The starting design was a 68-residue helical minibinder against a monooxygenase from Acetobacteraceae. Every structure and every effect on binding described here was computed from modelled interfaces, and none was measured.

Target sequence: MADGPVVIFVDFANHDFSAERTEALKPMAEEIGRAPGFLWKIWTEDRQAGRAGGVYLFSSRALAETYVEAHRLRLAKRGVHEMVAEYRSINATLSAINHAPVGQLPSGQ

Starting design: PELSEEEMEEFQRRLVEELARRGGLSEEEVRELRQMAQYLAKDFTPEEVRRLMELQFRLVMREKAASQ

The predicted pose of the binder on its target:
């Protein structure tokens, strides 16, 4: 009866939007996919504002917050201390009307 | 100077068992702790893993209290 899936919004400064940068990020995308509780991520960009980030779905708030704090620690070790993260619960009833993939996990069959 | 793979696995196992006992955690909660410890151990020292796992533990306990 935990809170169920949670959406994370992450935002940070970014000035490299090249295809080369995207290729360099693929190992990180694979690594994030192995984080416990990870369900999916939409990688987001705003070239005009110089921002990048993502919208993530995690299976629980505890797993999401633990992941974010681990990632902050990784960045802090490299001298990077700015990462904005916000968490939102999901209105499952309304989201289901629009068929959002936020309330159900794939069957094991 | 670094922990062997076996020493790190033993550290993770003991840490997860300690937290599971402290919280009276369900099988599913223990599984999640184990998975997280294994995930974190690739990038972090044992001390860092303990700190992050203590965070996860506190968050789990907060959620359990809120559902009661």

The binder rested its second and third helices on a mostly helical patch of the target. From helix 2, Tyr39 lay against target Glu31, Arg34, Ala35, Pro36 and Tyr67 and hydrogen-bonded to Arg74. Binder Asp43 formed a salt bridge with the same arginine, while Glu32, Gln35 and Met36 together covered target Pro36, Leu63 and Thr66. Like charges sat close together at binder Lys42 and target Arg34, and at binder Asp43 and target Glu31.

In the connecting loop, binder Phe44 covered target Ala70, Leu73 and Arg74. Helix 3 then ran along the target from Lys77 to Ala62, with salt bridges from binder Glu48 to Lys77 and from binder Arg62 to Glu65. Each mutant was built on and compared with the incumbent, the best design up to that point.

## Mutant 1

p.Tyr39Arg/p.Phe44Trp ranked far lower than the starting design. The model could not place it with confidence, so its new contacts were unknown. Arginine took away the ring that had rested on target Ala35, Pro36 and Tyr67, and may have been repelled by Arg34 and Arg74. The larger ring at loop position 44 could also have contributed.

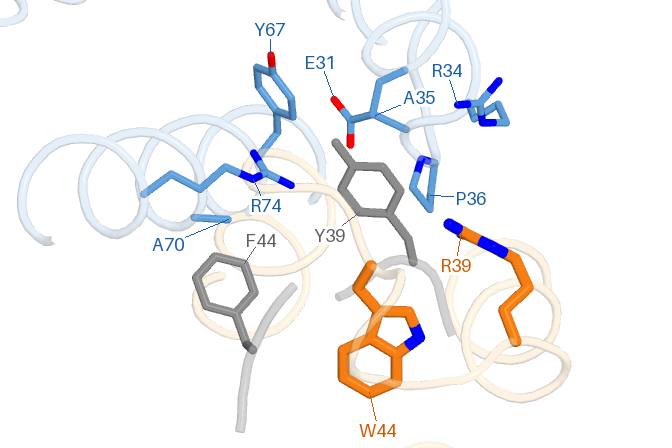
p.Tyr39Arg/p.Phe44Trp laid onto the incumbent's pose near target Arg34, Tyr67 and Arg74, with old side chains gray, new ones orange and target residues blue. These views use one predicted model apiece and draw its polar contacts as dashes; the text counts only contacts that most of the models share.

## Mutant 2

p.Glu32Phe/p.Phe44Glu was expected to be a much weaker binder. In helix 2, Phe32 met target Leu63 just as glutamate had. In the loop, Glu44 gained a salt bridge to target Lys77 but gave up the packing on Ala70, Leu73 and Arg74. An exposed ion pair was probably a poor exchange for a ring covering a largely nonpolar surface.

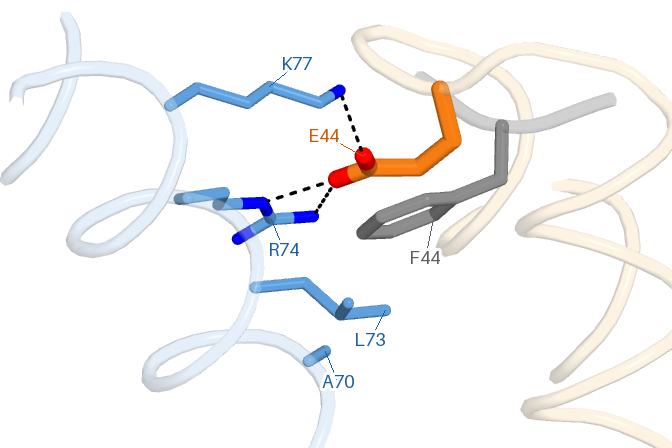
p.Phe44Glu beside target Ala70, Leu73, Arg74 and Lys77.

## Mutant 3

p.Tyr39Lys/p.Phe44Ala/p.Glu48Lys was far less likely to bind, by the model. No reliable pose emerged. Both interface rings were gone, and binder position 48, formerly paired with target Lys77, now carried the same charge as that lysine. Any of these changes could have done the damage.

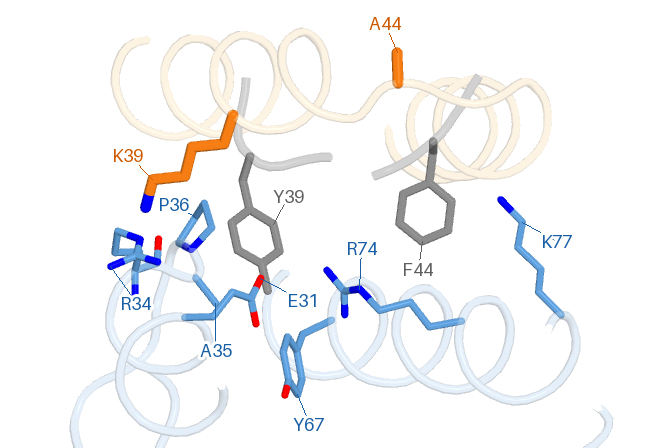
p.Tyr39Lys/p.Phe44Ala laid onto the incumbent's pose near target Arg34, Tyr67, Arg74 and Lys77.

## Mutant 4

With p.Glu32Pro/p.Glu63Lys, the design ranked about level with the incumbent. Pro32 only grazed target Leu63. Near the end of helix 3, Lys63 lay against target Asp3, replacing glutamate's hydrogen bond to the Ala62 backbone. Either these peripheral contacts mattered little or the changes offset each other, and the starting design stayed in place.

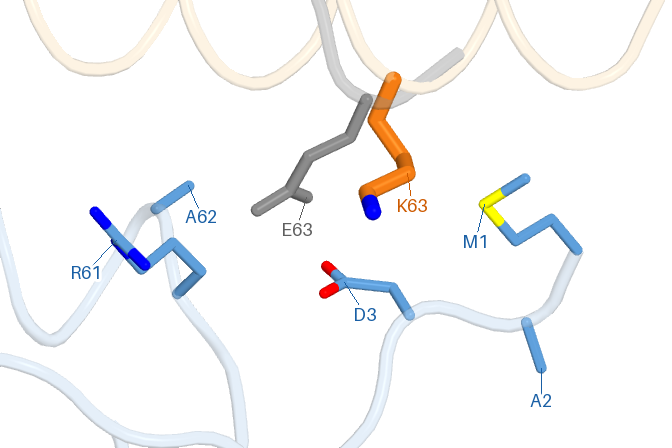
p.Glu63Lys beside target Asp3, Arg61 and Ala62.

## Mutant 5

p.Glu32Leu/p.Phe44Leu/p.Leu59Lys ranked lower. Leu32 made no lasting contact, and Leu44 reached only target Leu73, where phenylalanine had also covered Ala70 and Arg74. In helix 3, Lys59 kept target Ala62 but lost Glu65, while binder Leu55 and Glu63 lost contacts too. Gains in helix 2, including a salt bridge from binder Lys42 to target Glu31, apparently did not make up for the thinner packing.

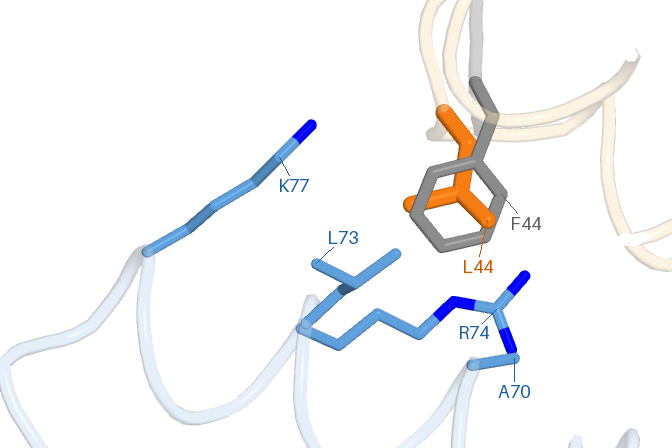
p.Phe44Leu beside target Ala70, Leu73 and Arg74.

## Mutant 6

By the model, p.Phe44Trp/p.Leu59Trp was less likely to bind. Trp44 kept the partners of phenylalanine, Trp59 added target Arg61 to Ala62 and Glu65, and binder Arg51 found a salt bridge to target Glu69. However, binder Glu48 left target Leu73, and binder Glu63 lost its hydrogen bond. The bulkier rings may have disturbed the seating of helix 3, though the contacts gave no clear explanation.

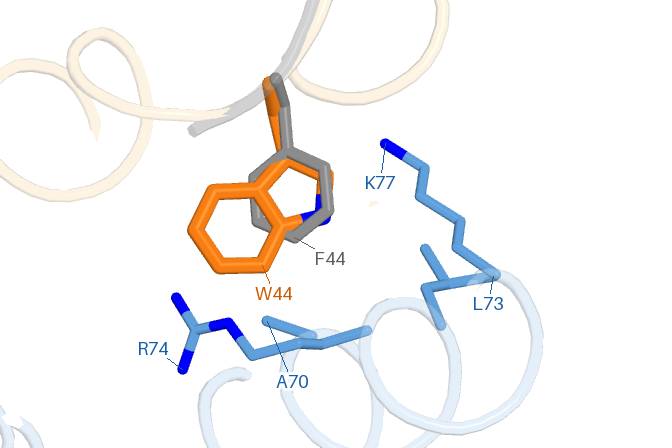
p.Phe44Trp beside target Ala70, Leu73, Arg74 and Lys77.

## Mutant 7

p.Asp43Glu/p.Met53Leu was expected to be a stronger binder and became the incumbent. At the end of helix 2, Glu43 kept the salt bridge to target Arg74, now also packed against it, and no longer crowded the like-charged Glu31. The extra methylene plausibly let the acid reach a better position. Neither methionine nor leucine at binder position 53 held a contact with the target, but an effect within the binder could not be excluded.

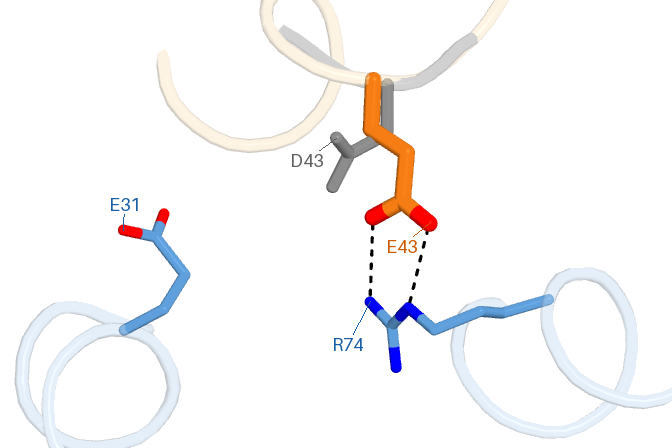
p.Asp43Glu with target Glu31 and Arg74.

## Mutant 8

p.Leu55Lys/p.Glu63Phe ranked below the new incumbent. In helix 3, Lys55 touched target Glu65 as well as Glu69, but formed no salt bridge. Glu63 had sat by target Ala2 and Asp3 and hydrogen-bonded to the Ala62 backbone, whereas Phe63 rested on Ala2, Arg61 and Ala62. The salt bridge from binder Arg62 to target Glu65 disappeared, so lost polar pairing may have outweighed the added packing.

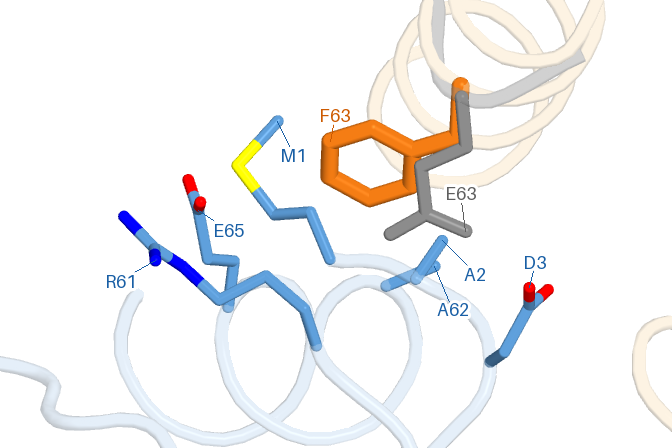
p.Glu63Phe beside target Ala2, Asp3, Arg61 and Ala62.

## Mutant 9

The model judged p.Glu32Ala/p.Leu52Gly less likely to bind. Ala32 scarcely reached target Leu63. In helix 3, Leu52 had packed against target Glu69 and Ala70, while glycine merely brushed Thr66. Removing the side chain probably left a gap in the middle of the interface, and glycine also tends to loosen helices.

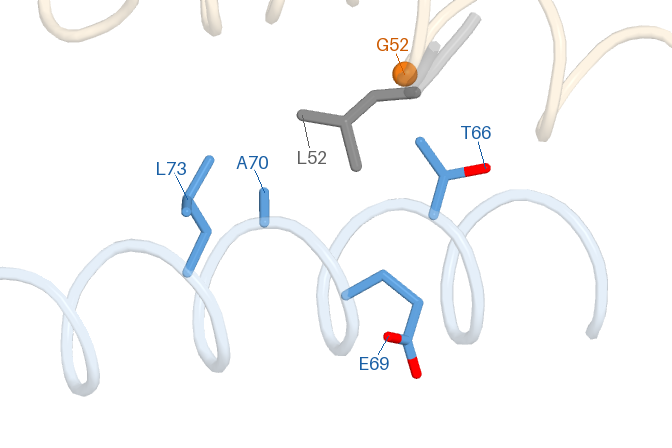
p.Leu52Gly facing target Thr66, Glu69 and Ala70.

## Mutant 10

p.Glu43Phe/p.Glu48Lys/p.Gln56Phe ranked much lower. Its placement on the target was too uncertain for contacts to be read. The mutations removed the acids that had paired with target Arg74 and Lys77 and put a large ring where glutamine had met Thr66. Lost charge pairing and crowding were both possible causes.

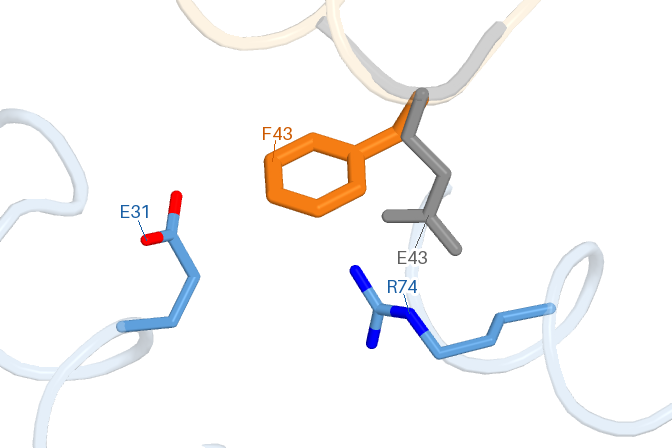
p.Glu43Phe laid onto the incumbent's pose near target Glu31 and Arg74.

## Mutant 11

p.Tyr39Trp/p.Leu59Ala/p.Glu63Met was more likely to bind, by the model, and took over as the incumbent. In the previous incumbent, Tyr39 had packed against target Glu31, Arg34, Ala35 and Pro36. Trp39 also reached Tyr67 and hydrogen-bonded to the backbone and side chain of Glu31. Indole offers a broad face and an NH donor, which seemed to suit this nonpolar patch with an acidic rim. Binder Lys42 also gained a salt bridge to Glu31.

In helix 3, Ala59 kept only target Ala62. Met63 lay against target Arg61, giving up the backbone hydrogen bond but ending the like-charge approach to Asp3. The gain could not be assigned to any single mutation.

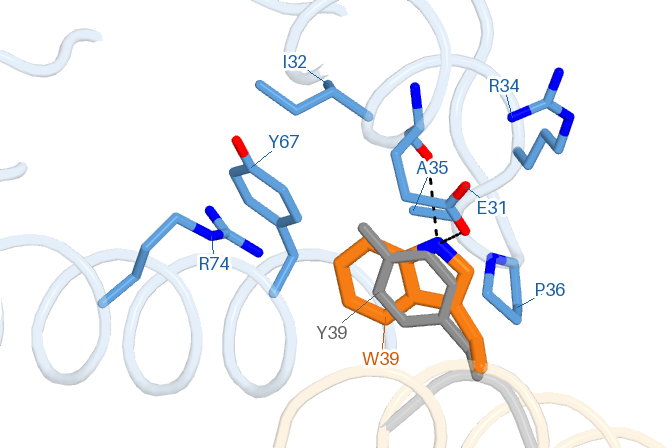
p.Tyr39Trp among target Glu31, Arg34, Ala35, Pro36 and Tyr67.

## Mutant 12

p.Glu32Asp/p.Glu43Tyr/p.Gln56Arg was expected to be a far weaker binder than the updated incumbent. Asp32 lost target Leu63, and Arg56 moved from Thr66 to Leu63. Tyr43 lay against target Glu31 and offered no charge to Arg74. Binder Trp39 also lost its hydrogen bond to the Glu31 side chain, and Ala59 left target Ala62, suggesting that both helices were less well seated.

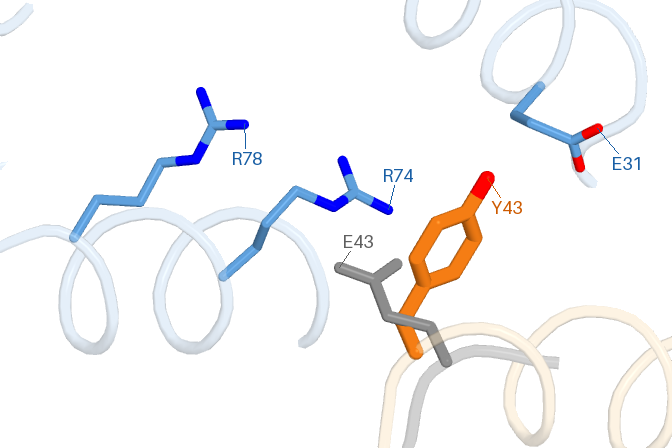
p.Glu43Tyr with target Glu31, Arg74 and Arg78.

## Mutant 13

For p.Lys42Asp/p.Phe44Trp/p.Arg51Thr, the ranking was far lower. In helix 2, Asp42 lost the salt bridge to target Glu31, which an acid would tend to repel. Thr51 gave up a marginal contact with target Leu73. Trp44 added Arg74 to the loop's partners, but binder Glu48 again left Leu73, as in mutant 6. Binder Leu52 and Gln56 gained contacts, to little apparent benefit. The charge reversal was a plausible cause, although it was not tested alone.

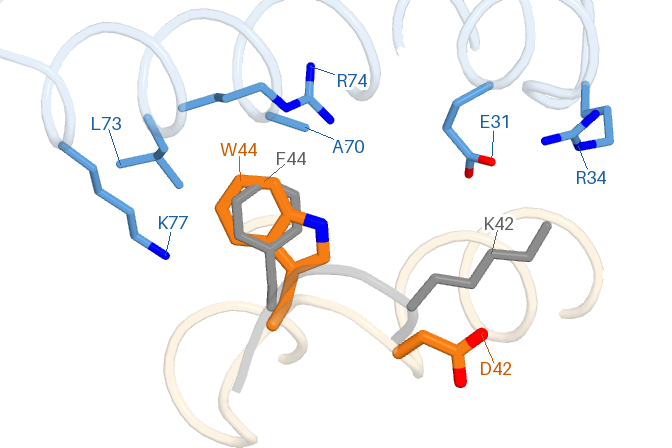
p.Phe44Trp and p.Lys42Asp near target Glu31, Arg34, Leu73 and Arg74.

## Mutant 14

p.Glu32Val/p.Leu52Ala was expected to be a weaker binder. Val32 preserved the contact with target Leu63, but Ala52 only skimmed Thr66 and Glu69, even as binder Trp39 extended to target Ala70. Since alanine favors helices, this result and the earlier one with glycine pointed toward missing bulk at position 52.

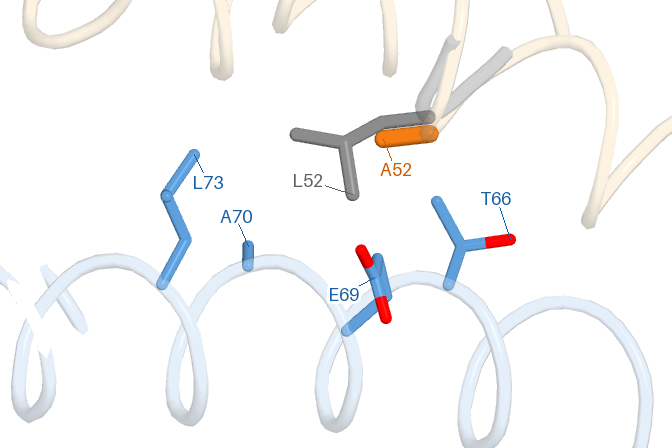
p.Leu52Ala facing target Thr66, Glu69 and Ala70.

## Mutant 15

By the model, p.Trp39Gln/p.Glu43Thr/p.Glu48Val was much less likely to bind. It settled into no dependable pose. Glutamine lacked the broad ring that had spanned target Arg34 through Pro36 and Tyr67, and neither threonine nor valine could supply a charge to Arg74 or Lys77. The separate costs remained unknown.

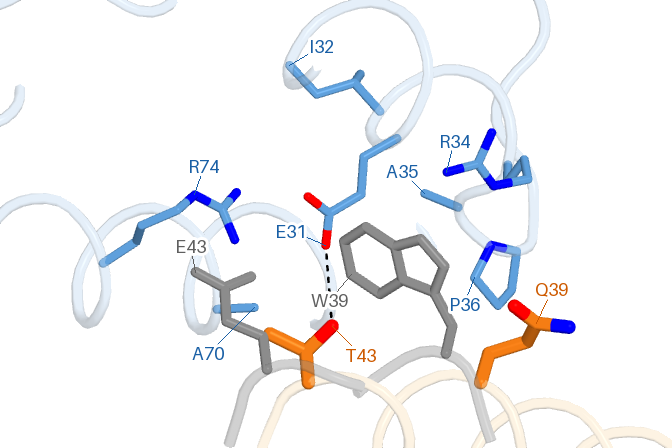
p.Trp39Gln/p.Glu43Thr laid onto the incumbent's pose near target Glu31, Pro36 and Arg74.

## Mutant 16

p.Trp39Phe/p.Glu43Val/p.Glu48Asp ranked far below the incumbent. Phe39 retained much of the packing but lost target Tyr67 and, having no donor, the hydrogen bonds to Glu31. Val43 made only glancing contact with target Glu31 and Arg74, and binder Lys42 lost its salt bridge. Asp48 still met target Leu73 and Lys77, so the loss more probably arose in helix 2.

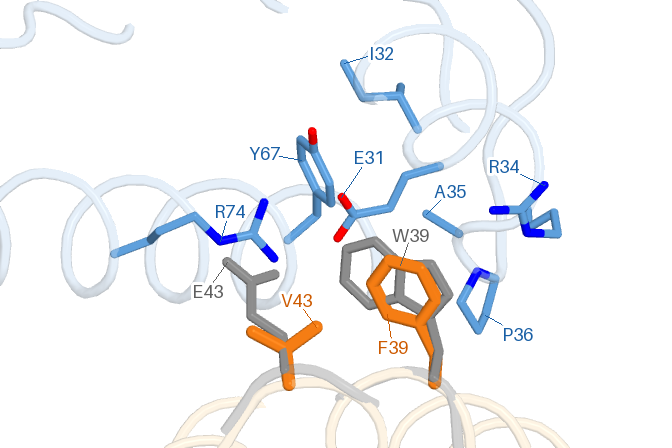
p.Trp39Phe/p.Glu43Val with target Glu31, Pro36, Tyr67 and Arg74.

## Mutant 17

p.Met36Val/p.Trp39Leu/p.Gln56Leu was expected to be a much weaker binder. Val36 and Leu39 each touched only target Pro36, abandoning the wider surface that methionine and tryptophan had covered. Binder Glu32, Gln35 and Lys42 also lost their partners. Leu56 added target Ala62 and Leu63 to Thr66, but this seemed insufficient once helix 2 had lost so much contact.

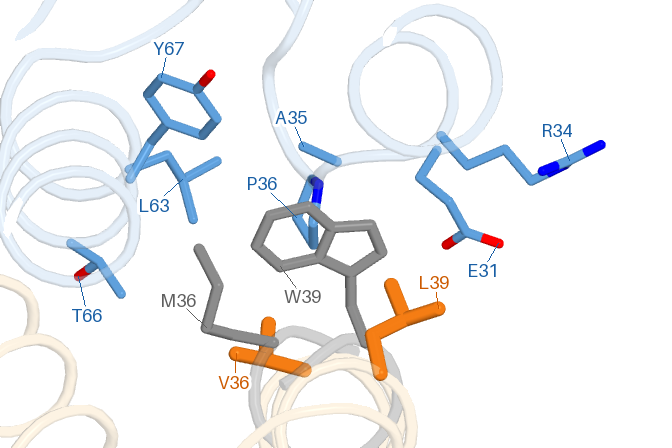
p.Trp39Leu/p.Met36Val near target Pro36, Leu63, Thr66 and Tyr67.

## Mutant 18

p.Glu32Leu/p.Gln35Leu/p.Glu48Val was about as likely to bind as the incumbent, by the model, and was not carried forward. Leu32 and Leu35 kept the contacts with target Leu63 and Pro36. Val48 lost the Lys77 salt bridge and hardly reached Leu73, which binder Leu52 now covered. That salt bridge thus looked dispensable here, although the new packing may have compensated for it.

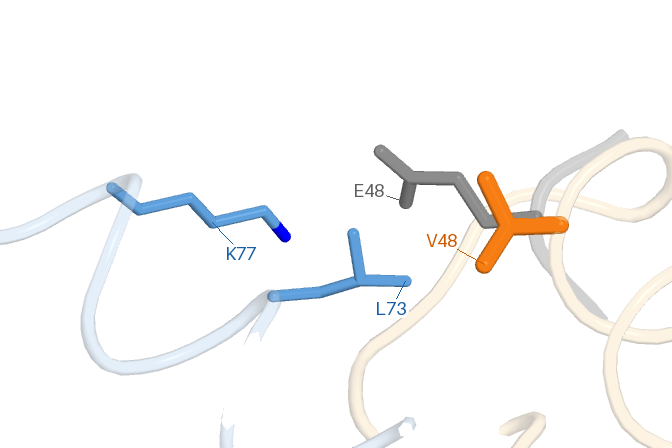
p.Glu48Val beside target Leu73 and Lys77.

## Mutant 19

p.Gln35Arg/p.Leu52Ile/p.Leu55Tyr ranked lower. Arg35 and Tyr55 kept their predecessors' partners, target Pro36 and Glu69, but Ile52 held only Ala70 and lost Glu69. Binder Glu32 left target Leu63, while Gln56 gained a backbone hydrogen bond with target Thr66. Isoleucine branches closer to the backbone than leucine, so shape may have mattered at position 52 as well as size.

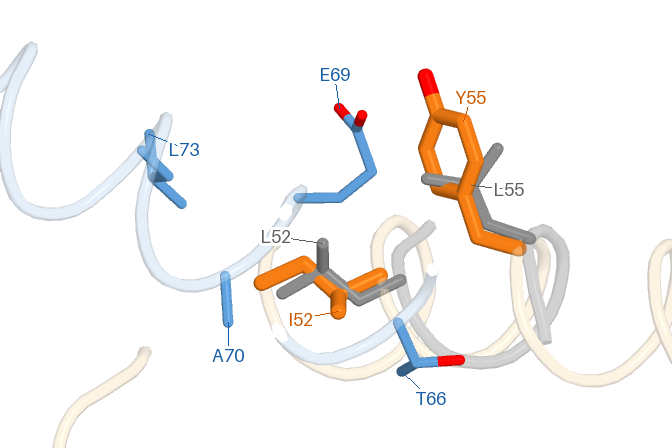
p.Leu52Ile/p.Leu55Tyr facing target Thr66, Glu69, Ala70 and Leu73.

## The final design

The best design overall was mutant 11, which carried p.Tyr39Trp/p.Asp43Glu/p.Met53Leu/p.Leu59Ala/p.Glu63Met relative to the start. It ranked higher than the starting design, and its interface was predicted with confidence.

Final sequence: PELSEEEMEEFQRRLVEELARRGGLSEEEVRELRQMAQWLAKEFTPEEVRRLLELQFRAVMRMKAASQ

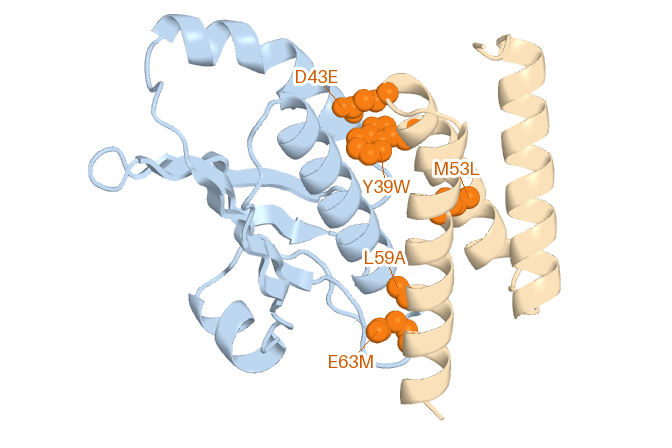
The whole final complex, with the target pale blue, the binder pale orange and the side chains that differ from the start as orange spheres.

## What the predictions favored

Because mutations always came in groups, these preferences were inferred from patterns. Binder positions 39, 43, 44 and 52 appeared to carry the interface. At 39, the predictions favored a large ring with a hydrogen-bond donor, preferably tryptophan, lying across target Ala35, Pro36 and Tyr67 and bonding to Glu31. They favored glutamate at 43 to pair with target Arg74, supported by lysine at 42 facing Glu31. Phenylalanine at 44 and leucine at 52 best covered the target helix around Glu69, Ala70 and Leu73.

The edges looked more forgiving. Binder positions 32, 35, 48 and 63 each changed in a mutant that held its rank, and the best design had a small alanine at 59 and methionine at 63. Met36, Leu55 and Gln56 were retained, as every mutant replacing one of them ranked lower.

The predictions argued against charged or nonaromatic side chains, and also phenylalanine, at 39, an acid at 42, and an uncharged residue at 43. They likewise disfavored either enlarging or shrinking the ring at 44, and putting a small or beta-branched residue at 52.